What a nanobody needs to bind arginine decarboxylase

The target was an arginine decarboxylase from the TACK group of archaea. Its binding site paired a helix rich in arginine and glutamate with a neighbouring beta strand, which offered backbone hydrogen bonds and several hydrophobic side chains. All structures here were computed, and the binding outcomes were predicted from those models rather than measured.

Target sequence: MRLVTVPKRAYIAAVSAEGETELNAFDNCLIKAGLPQVSLIKLTSILPPDIEITETPPEDLPLGANVPAIYDYVVSSESGEVISAAIAIGWTDKGPTLVAEYSGRGLNKRVAEERALLRLREMARARNSTILKYSLYSAEHRVEKCGCVLVIVAEIE

Starting nanobody sequence: DVQLVESGGGLVQAGGSLRVSCAASGRTSSLRAMGWFRQAPGKEREFVAAIWRVDDSTYYADSVKGRFTISRDSAKNTVYLQMNSLKPEDTAVYYCAAEGEGRDYDADDPSYYNYWGQGTQVTVSS

Structure prediction before any mutation:
């Protein structure tokens, strides 16, 4: 088995959920994203230049599979608080596909999107590259009991 | 709502220079990108250049790279296109475009820009 792999497809989702606890709210986000039966391996922020992005949840992942993913989330138990998360994917004129995420409490998804996009551009600038195309995925949630917002890019092939 | 108004078009000889401007008004704080497209008679509208509001980073079509420069004056909400070494094939109506509300953005695809100006004619004689 090789230690270095190159993914071909990634699944992206932005979801929110409530739970009895903050941990339960996060787990409910995974269920809502269609990833209830896997373990995530946290990745940083880079995908191959030709990665295929899908919004269709994977249906055939083995139980307990280790799924590499770029993700961020925010939880809160403060009733009435707005929480948001965003992920920005950028394709550049050269180099890899870049991914930047942002999450926070007390902010709406437009703010999260702008901050994720700023991070994306900082990444491109550091690599002397230009973002030609981007996609934004975000969610916001007003907390009732315990809330979570999750954004995820999961490598599924 | 955002309105875009181009100006500065005209007739110029090949090898010459011309600068066109685009003034934005209205809800301009929501804009993320502005750019220039052009359309010659009987052809599809094609990408020329784009500039990002947040850091003024720029992107150019291969056909104009090295000859055209896009820039921005944030105080006046105005974007400029400096066109040097003009060729007859640069003859077109030049349109200003802007985007900032979409989930997806593709700098060189006109379908991703929500706001457009009326256009300004640039004619390059041989």
């Amino acid at each position: 088995m090789r230690l270095v792999t190159v993914p071909k497809r990634a699944y992206i989702a932005a979801v929110s959920a409530e739970g009895e606890t903050e941990l339960n709210a996060f787990d409910n986000c995974l269920i809502k994203a269609g990833l209830p039966q896997v373990s995530l391996i946290k990745l940083t922020s880079i995908l191959p230049p030709d990665i295929e992005i899908t919004e269709t949840p994977p249906e055939d992942l083995p139980l307990g599979a280790n799924v590499p993913a770029i993700y961020d989330y925010v939880v809160s138990s403060e009733s009435g608080e707005v929480i948001s998360a965003a992920i920005a994917i950028g394709w550049t004129d050269k180099g890899p596909t870049l991914v930047a995420e942002y999450s926070g409490r007390g902010l709406n998804k437009r703010v999260a999107e702008e901050r994720a996009l700023l991070r994306l551009r900082e990444m491109a600038r550091a690599r002397n590259s230009t973002i030609l195309k981007y996609s934004l995925y975000s969610a916001e949630h007003r907390v009732e009991k315990c809330g979570c917002v999750l954004v995820i890019v999961a490598e599924i092939e | 709502d955002v309105q875009l108004v181009e100006s500065g078009g005209g007739l110029v000889q090949a090898g010459g220079s011309l600068r066109v401007s685009c003034a934005a008004s209205g809800r301009t704080s929501s804009l993320r990108a502005m750019g220039w497209f052009r359309q010659a008679p009987g052809k599809e509208r094609e990408f020329v250049a784009a500039i990002w509001r947040v850091d003024d980073s720029t992107y150019y079509a291969d056909s104009v790279k090295g000859r055209f420069t896009i820039s921005r004056d944030s105080a006046k909400n105005t974007v400029y296109l400096q066109m040097n070494s003009l060729k007859p094939e640069d003859t077109a109506v030049y349109y200003c475009a802007a985007e900032g509300e979409g989930r997806d953005y593709d700098a060189d695809d006109p379908s991703y820009y929500n706001y457009w100006g009326q256009g300004t004619q640039v004619t390059v004689s041989s």

All three of the nanobody's binding loops reached the site. In CDR1, Arg32 formed salt bridges with target Glu113 and Glu114. In CDR2, Trp52 lay across both helix and strand, while Asp55 paired with target Arg125. CDR3 ran alongside the strand, with the backbones of Arg103, Tyr105 and Ala107 hydrogen bonded to those of target Leu136, Tyr134 and Leu132. Each design below was made from the incumbent, meaning the best design up to that point, and compared with it.

Design 1. Following Tyr105Phe in CDR3, the nanobody was predicted to bind more strongly, and it became the incumbent. Both residues rested against target Tyr134 and made the same backbone hydrogen bond to it, so the contacts did not explain the gain. Perhaps this spot preferred a ring without a polar hydroxyl.

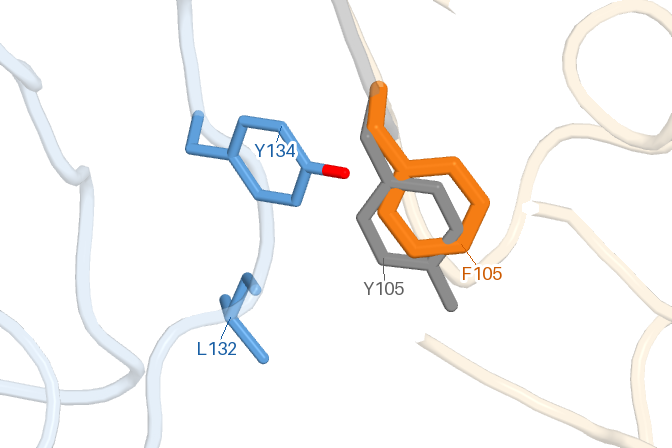
Tyr105Phe is shown with the old side chain in gray, the new one in orange, and target Leu132 and Tyr134 in blue. These views use one predicted model apiece and draw its polar contacts as dashes; the description keeps to bonds found in a majority of the models.

Design 2. Against the target, the Trp52Glu variant was predicted to perform far worse than the incumbent. The CDR2 tryptophan had touched target Arg121 and Tyr134, whereas glutamate gained a salt bridge to Arg121 but lost Tyr134. Elsewhere, binder Tyr59 and Ala107 lost their contacts with target Leu132. A new charge pair apparently could not replace a broad aromatic surface.

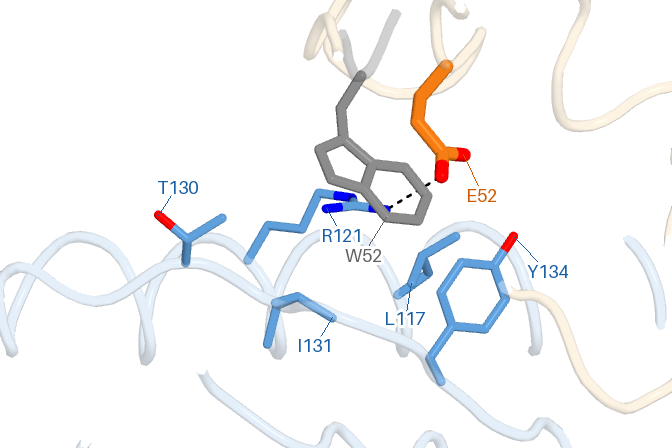
Trp52Glu is shown with target Arg121, Ile131 and Tyr134.

Design 3. Relative to the incumbent, Ser57Asp/Arg103Leu seemed to leave predicted complex formation about the same, and it was not kept. In CDR2, Ser57 had only grazed target Arg121, while aspartate hydrogen bonded to target Thr130. In CDR3, leucine preserved the backbone bond and packing with target Leu136, but gave up arginine's contact with Tyr137 and its salt bridge to target Glu55. Gains and losses may have cancelled, or both may have been small.

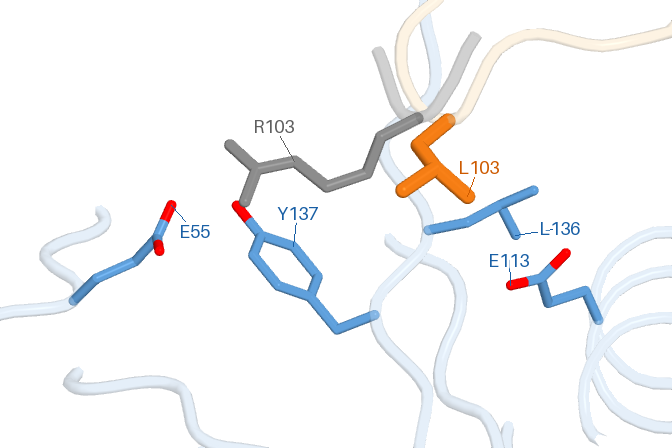
Arg103Leu is shown with target Glu55, Leu136 and Tyr137.

Design 4. With Tyr59Lys/Phe105Leu, the nanobody was expected to bind far more weakly. Tyr59 in CDR2 had leaned on target Leu132, and Phe105 on target Tyr134. The variant could not be placed reliably, leaving its contacts unknown. Removing two rings from along the strand was a plausible cause, though neither change could be blamed individually.

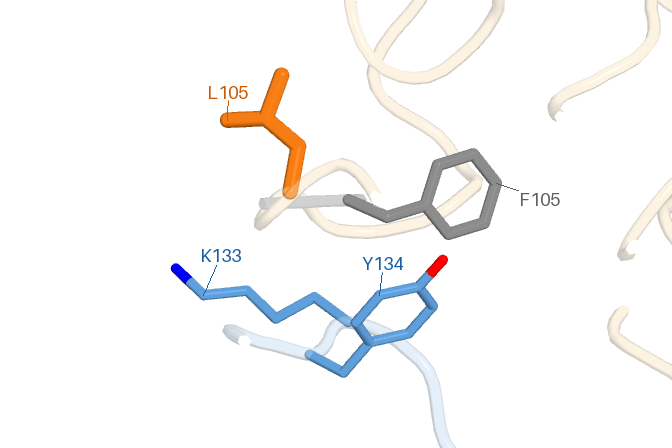
Phe105Leu is laid onto the earlier design's pose, beside target Lys133 and Tyr134.

Design 5. The Arg32Asp/Arg103Tyr variant performed far worse than the incumbent in the predictions. The arginines had formed salt bridges, Arg32 with target Glu113 and Glu114, and Arg103 with target Glu55. No trustworthy model of the new complex emerged. Since design 3 had tolerated losing Arg103, suspicion fell on putting aspartate beside two glutamates, although the tyrosine could also have hurt.

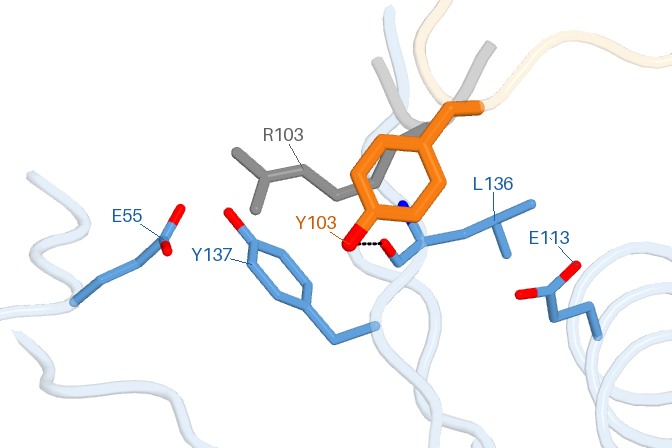
Arg103Tyr is shown with target Glu55, Leu136 and Tyr137.

Design 6. Relative to the incumbent, Ala107Phe seemed to strongly favor complex formation in the model, and it was carried forward with Tyr105Phe. This CDR3 position kept its backbone bond to target Leu132, and the new ring reached target Tyr134. Binder Tyr59 also traded its packing against Leu132 for a hydrogen bond to the backbone of target Ile131. Phenylalanine probably covered hydrophobic surface that alanine's methyl group was too small to reach.

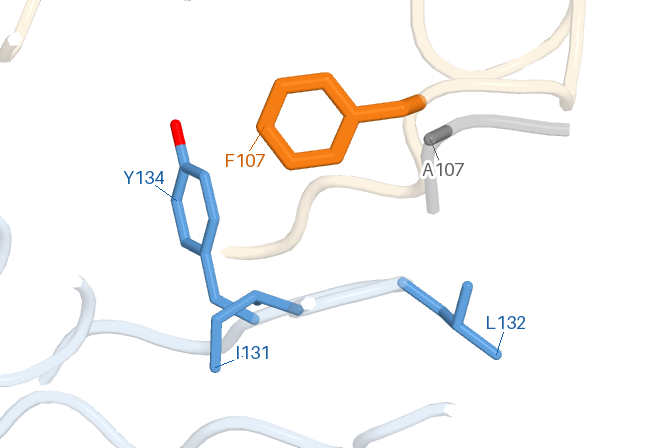
Ala107Phe is shown with target Ile131, Leu132 and Tyr134.

Design 7. Following Asp104Pro, predicted binding was far weaker. The aspartate had hydrogen bonded to target Ser135 from within the strand-pairing stretch of CDR3, and the proline variant had no dependable placement. Proline lacks both a polar side chain and a backbone NH, and its ring may have bent this stretch out of shape.

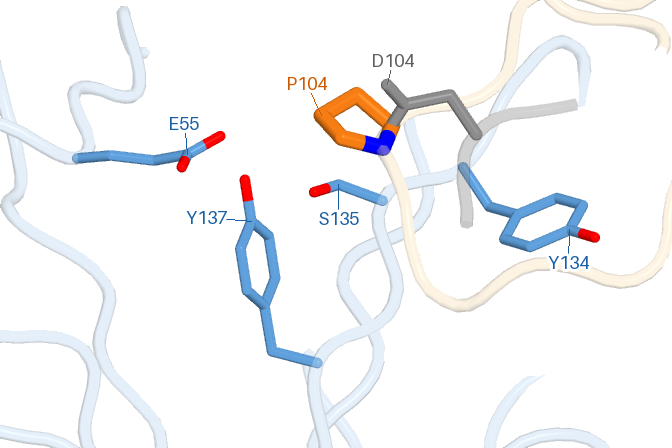
Asp104Pro is shown with target Tyr134, Ser135 and Tyr137.

Design 8. Against the target, the Gly102Phe variant was predicted to do worse than the incumbent. This CDR3 glycine had just brushed target Leu136, and phenylalanine found no lasting contact. The loop may have lost useful flexibility in exchange for a ring with nothing to rest on.

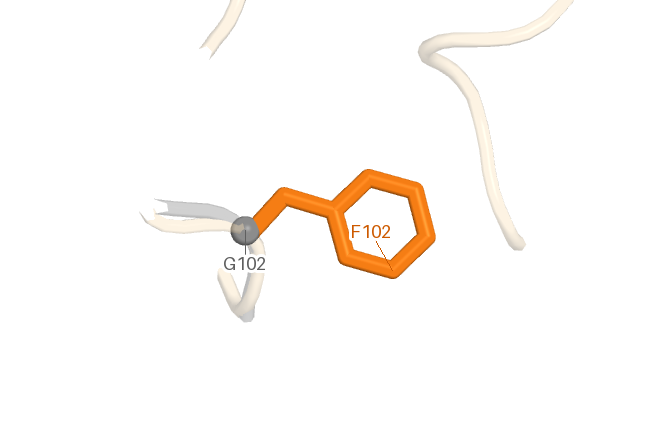
Gly102Phe is shown with no target residue near enough to draw.

Design 9. Compared with the incumbent, Arg32Asp/Asp55Arg was predicted to strongly disfavor complex formation. Binder Arg32 had paired with target Glu113 and Glu114, and binder Asp55 with target Arg121 and Arg125. The new complex was too uncertain to read contacts from. Each reversal would have set like charges face to face in the old arrangement, making repulsion a likely cause, though neither was tested alone.

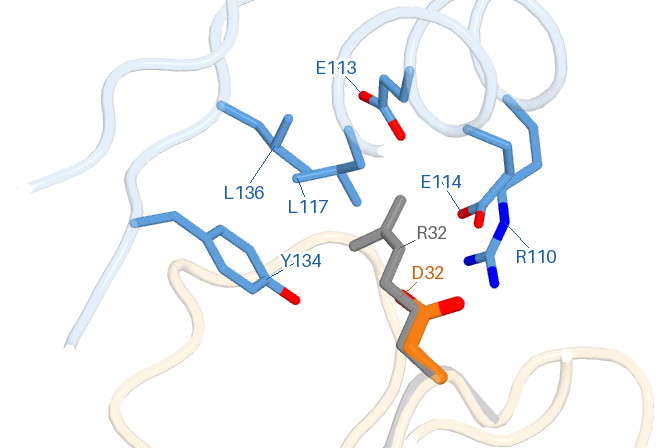
Arg32Asp is laid onto the earlier design's pose, near target Arg110, Glu113 and Glu114.

Design 10. After Phe105Gln, the nanobody was expected to bind far more weakly. The packing and backbone bond with target Tyr134 disappeared, and glutamine made no consistent contact in their place. The nanobody also shifted: its Ser30 and Gly100 lost backbone hydrogen bonds to target Arg110, and its Arg32 lost the bridge to Glu114. This suggested that the ring helped seat the whole binder.

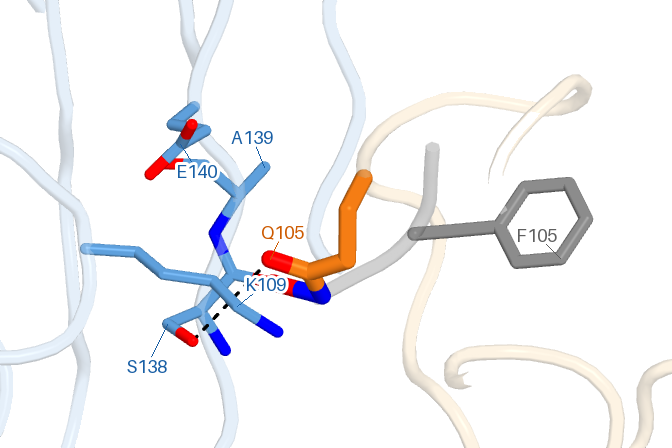
Phe105Gln is shown with the old binder laid onto the new pose, near target Lys109, Ser138, Ala139 and Glu140.

Design 11. The Phe105Tyr variant, which restored the starting residue, performed far worse than the incumbent in the predictions. Tyrosine retained both interactions with target Tyr134, but binder Asp55 stopped packing against target Arg121, and binder Tyr59 lost its bond to Ile131. As in design 1, the local contacts did not explain the difference. The hydroxyl may have been costly to bury, or may have nudged nearby parts of the interface.

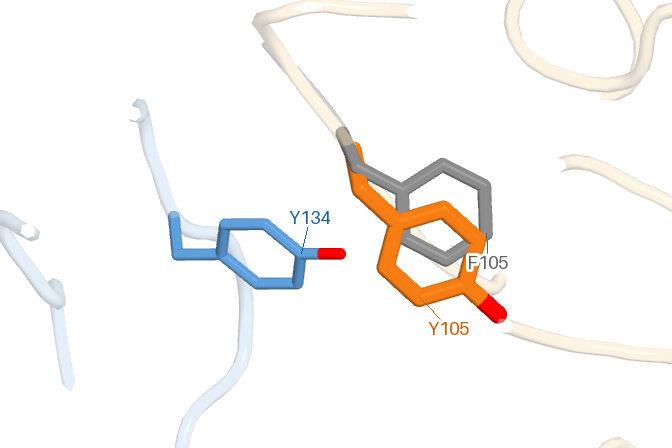
Phe105Tyr is shown with target Tyr134.

Design 12. Relative to the incumbent, Val54Ile/Asp55Glu seemed to favor modelled complex formation, and both CDR2 changes were kept. Valine had touched only Leu118 on the target helix, while the larger isoleucine reached Leu117, Leu118 and Arg121. The binder's new Glu55 maintained the salt bridges to target Arg121 and Arg125, although it came close to the similarly charged target Glu122. Broader packing was a plausible source of the gain, but the two changes were never separated.

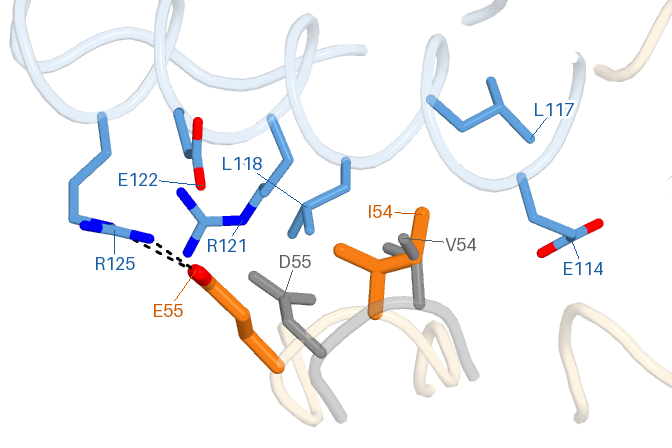
Val54Ile/Asp55Glu is shown with target Leu117, Leu118, Arg121, Glu122 and Arg125.

Design 13. Following Asp104Ser, the nanobody was predicted to bind about as strongly as before, and the incumbent stayed. Serine hydrogen bonded to target Ser135 just as aspartate had, suggesting that this CDR3 position did not need a negative charge.

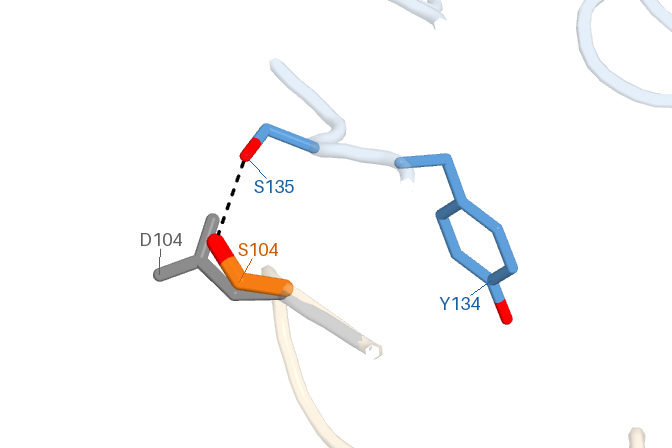
Asp104Ser is shown with target Tyr134 and Ser135.

Design 14. Against the target, the Gly100Ala/Asp106Gly variant was expected to perform worse than the incumbent. In CDR3, Gly100 had made a backbone hydrogen bond to target Arg110, whereas alanine held no stable contact. Asp106 had lain against target Lys133, while glycine only skimmed Leu132 and Lys133. Either loss, or altered loop flexibility, could have been responsible.

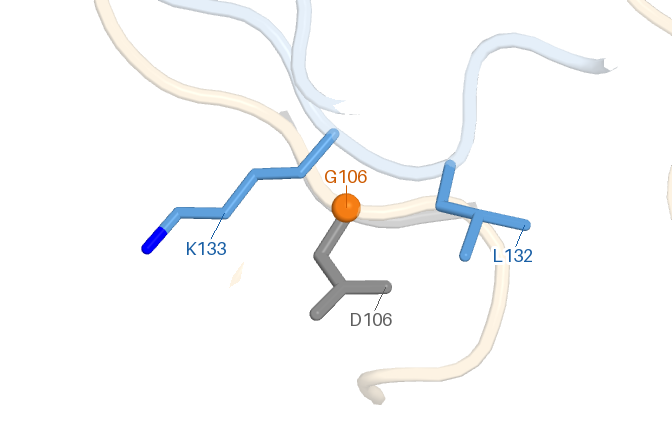
Asp106Gly is shown with target Leu132 and Lys133.

Design 15. Relative to the incumbent, Asp104Gly seemed to strongly disfavor complex formation in the model. Glycine lost the hydrogen bond to target Ser135 and made only glancing contact there and at Tyr134. Together with the serine and proline results, this pointed to a need for a small hydrogen-bonding side chain, perhaps on a backbone neither too loose nor too constrained.

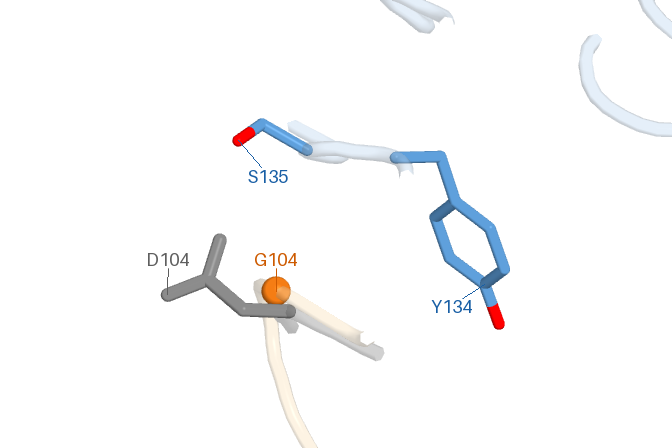
Asp104Gly is shown with target Tyr134 and Ser135.

The best overall was design 12, which carried Val54Ile/Asp55Glu/Tyr105Phe/Ala107Phe. It was predicted to bind far better than the starting nanobody, and its interface was modelled with confidence.

Final nanobody sequence: DVQLVESGGGLVQAGGSLRVSCAASGRTSSLRAMGWFRQAPGKEREFVAAIWRIEDSTYYADSVKGRFTISRDSAKNTVYLQMNSLKPEDTAVYYCAAEGEGRDFDFDDPSYYNYWGQGTQVTVSS

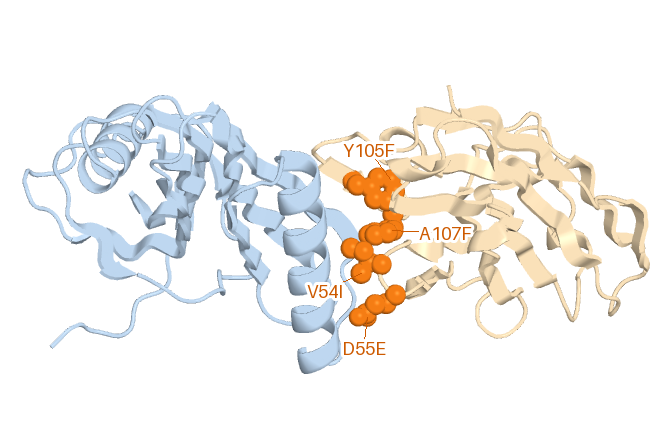
The whole final complex is shown with the target in pale blue, the binder in pale orange, and side chains that differ from the start as orange spheres.

Along the target's strand, the predictions favored backbone pairing through binder positions 103, 105 and 107, with aromatic rings gathered around target Tyr134: tryptophan at binder position 52 and phenylalanine at 105 and 107. Position 104 suited aspartate or serine, either of which could hydrogen bond to target Ser135. Along the helix, the favored design matched charges, with binder Arg32 facing target Glu113 and Glu114 and an acidic residue at 55 facing target Arg121 and Arg125, while binder Ile54 covered the leucines between them.

The predictions argued against replacing the ring at binder position 52 or 105 with a polar side chain, adding even a hydroxyl at 105, putting proline or glycine at 104, or adding a bulky ring at 102. On the less direct evidence of paired changes, they also favored keeping binder Tyr59, Gly100 and Asp106, and avoiding charge reversals at 32 and 55.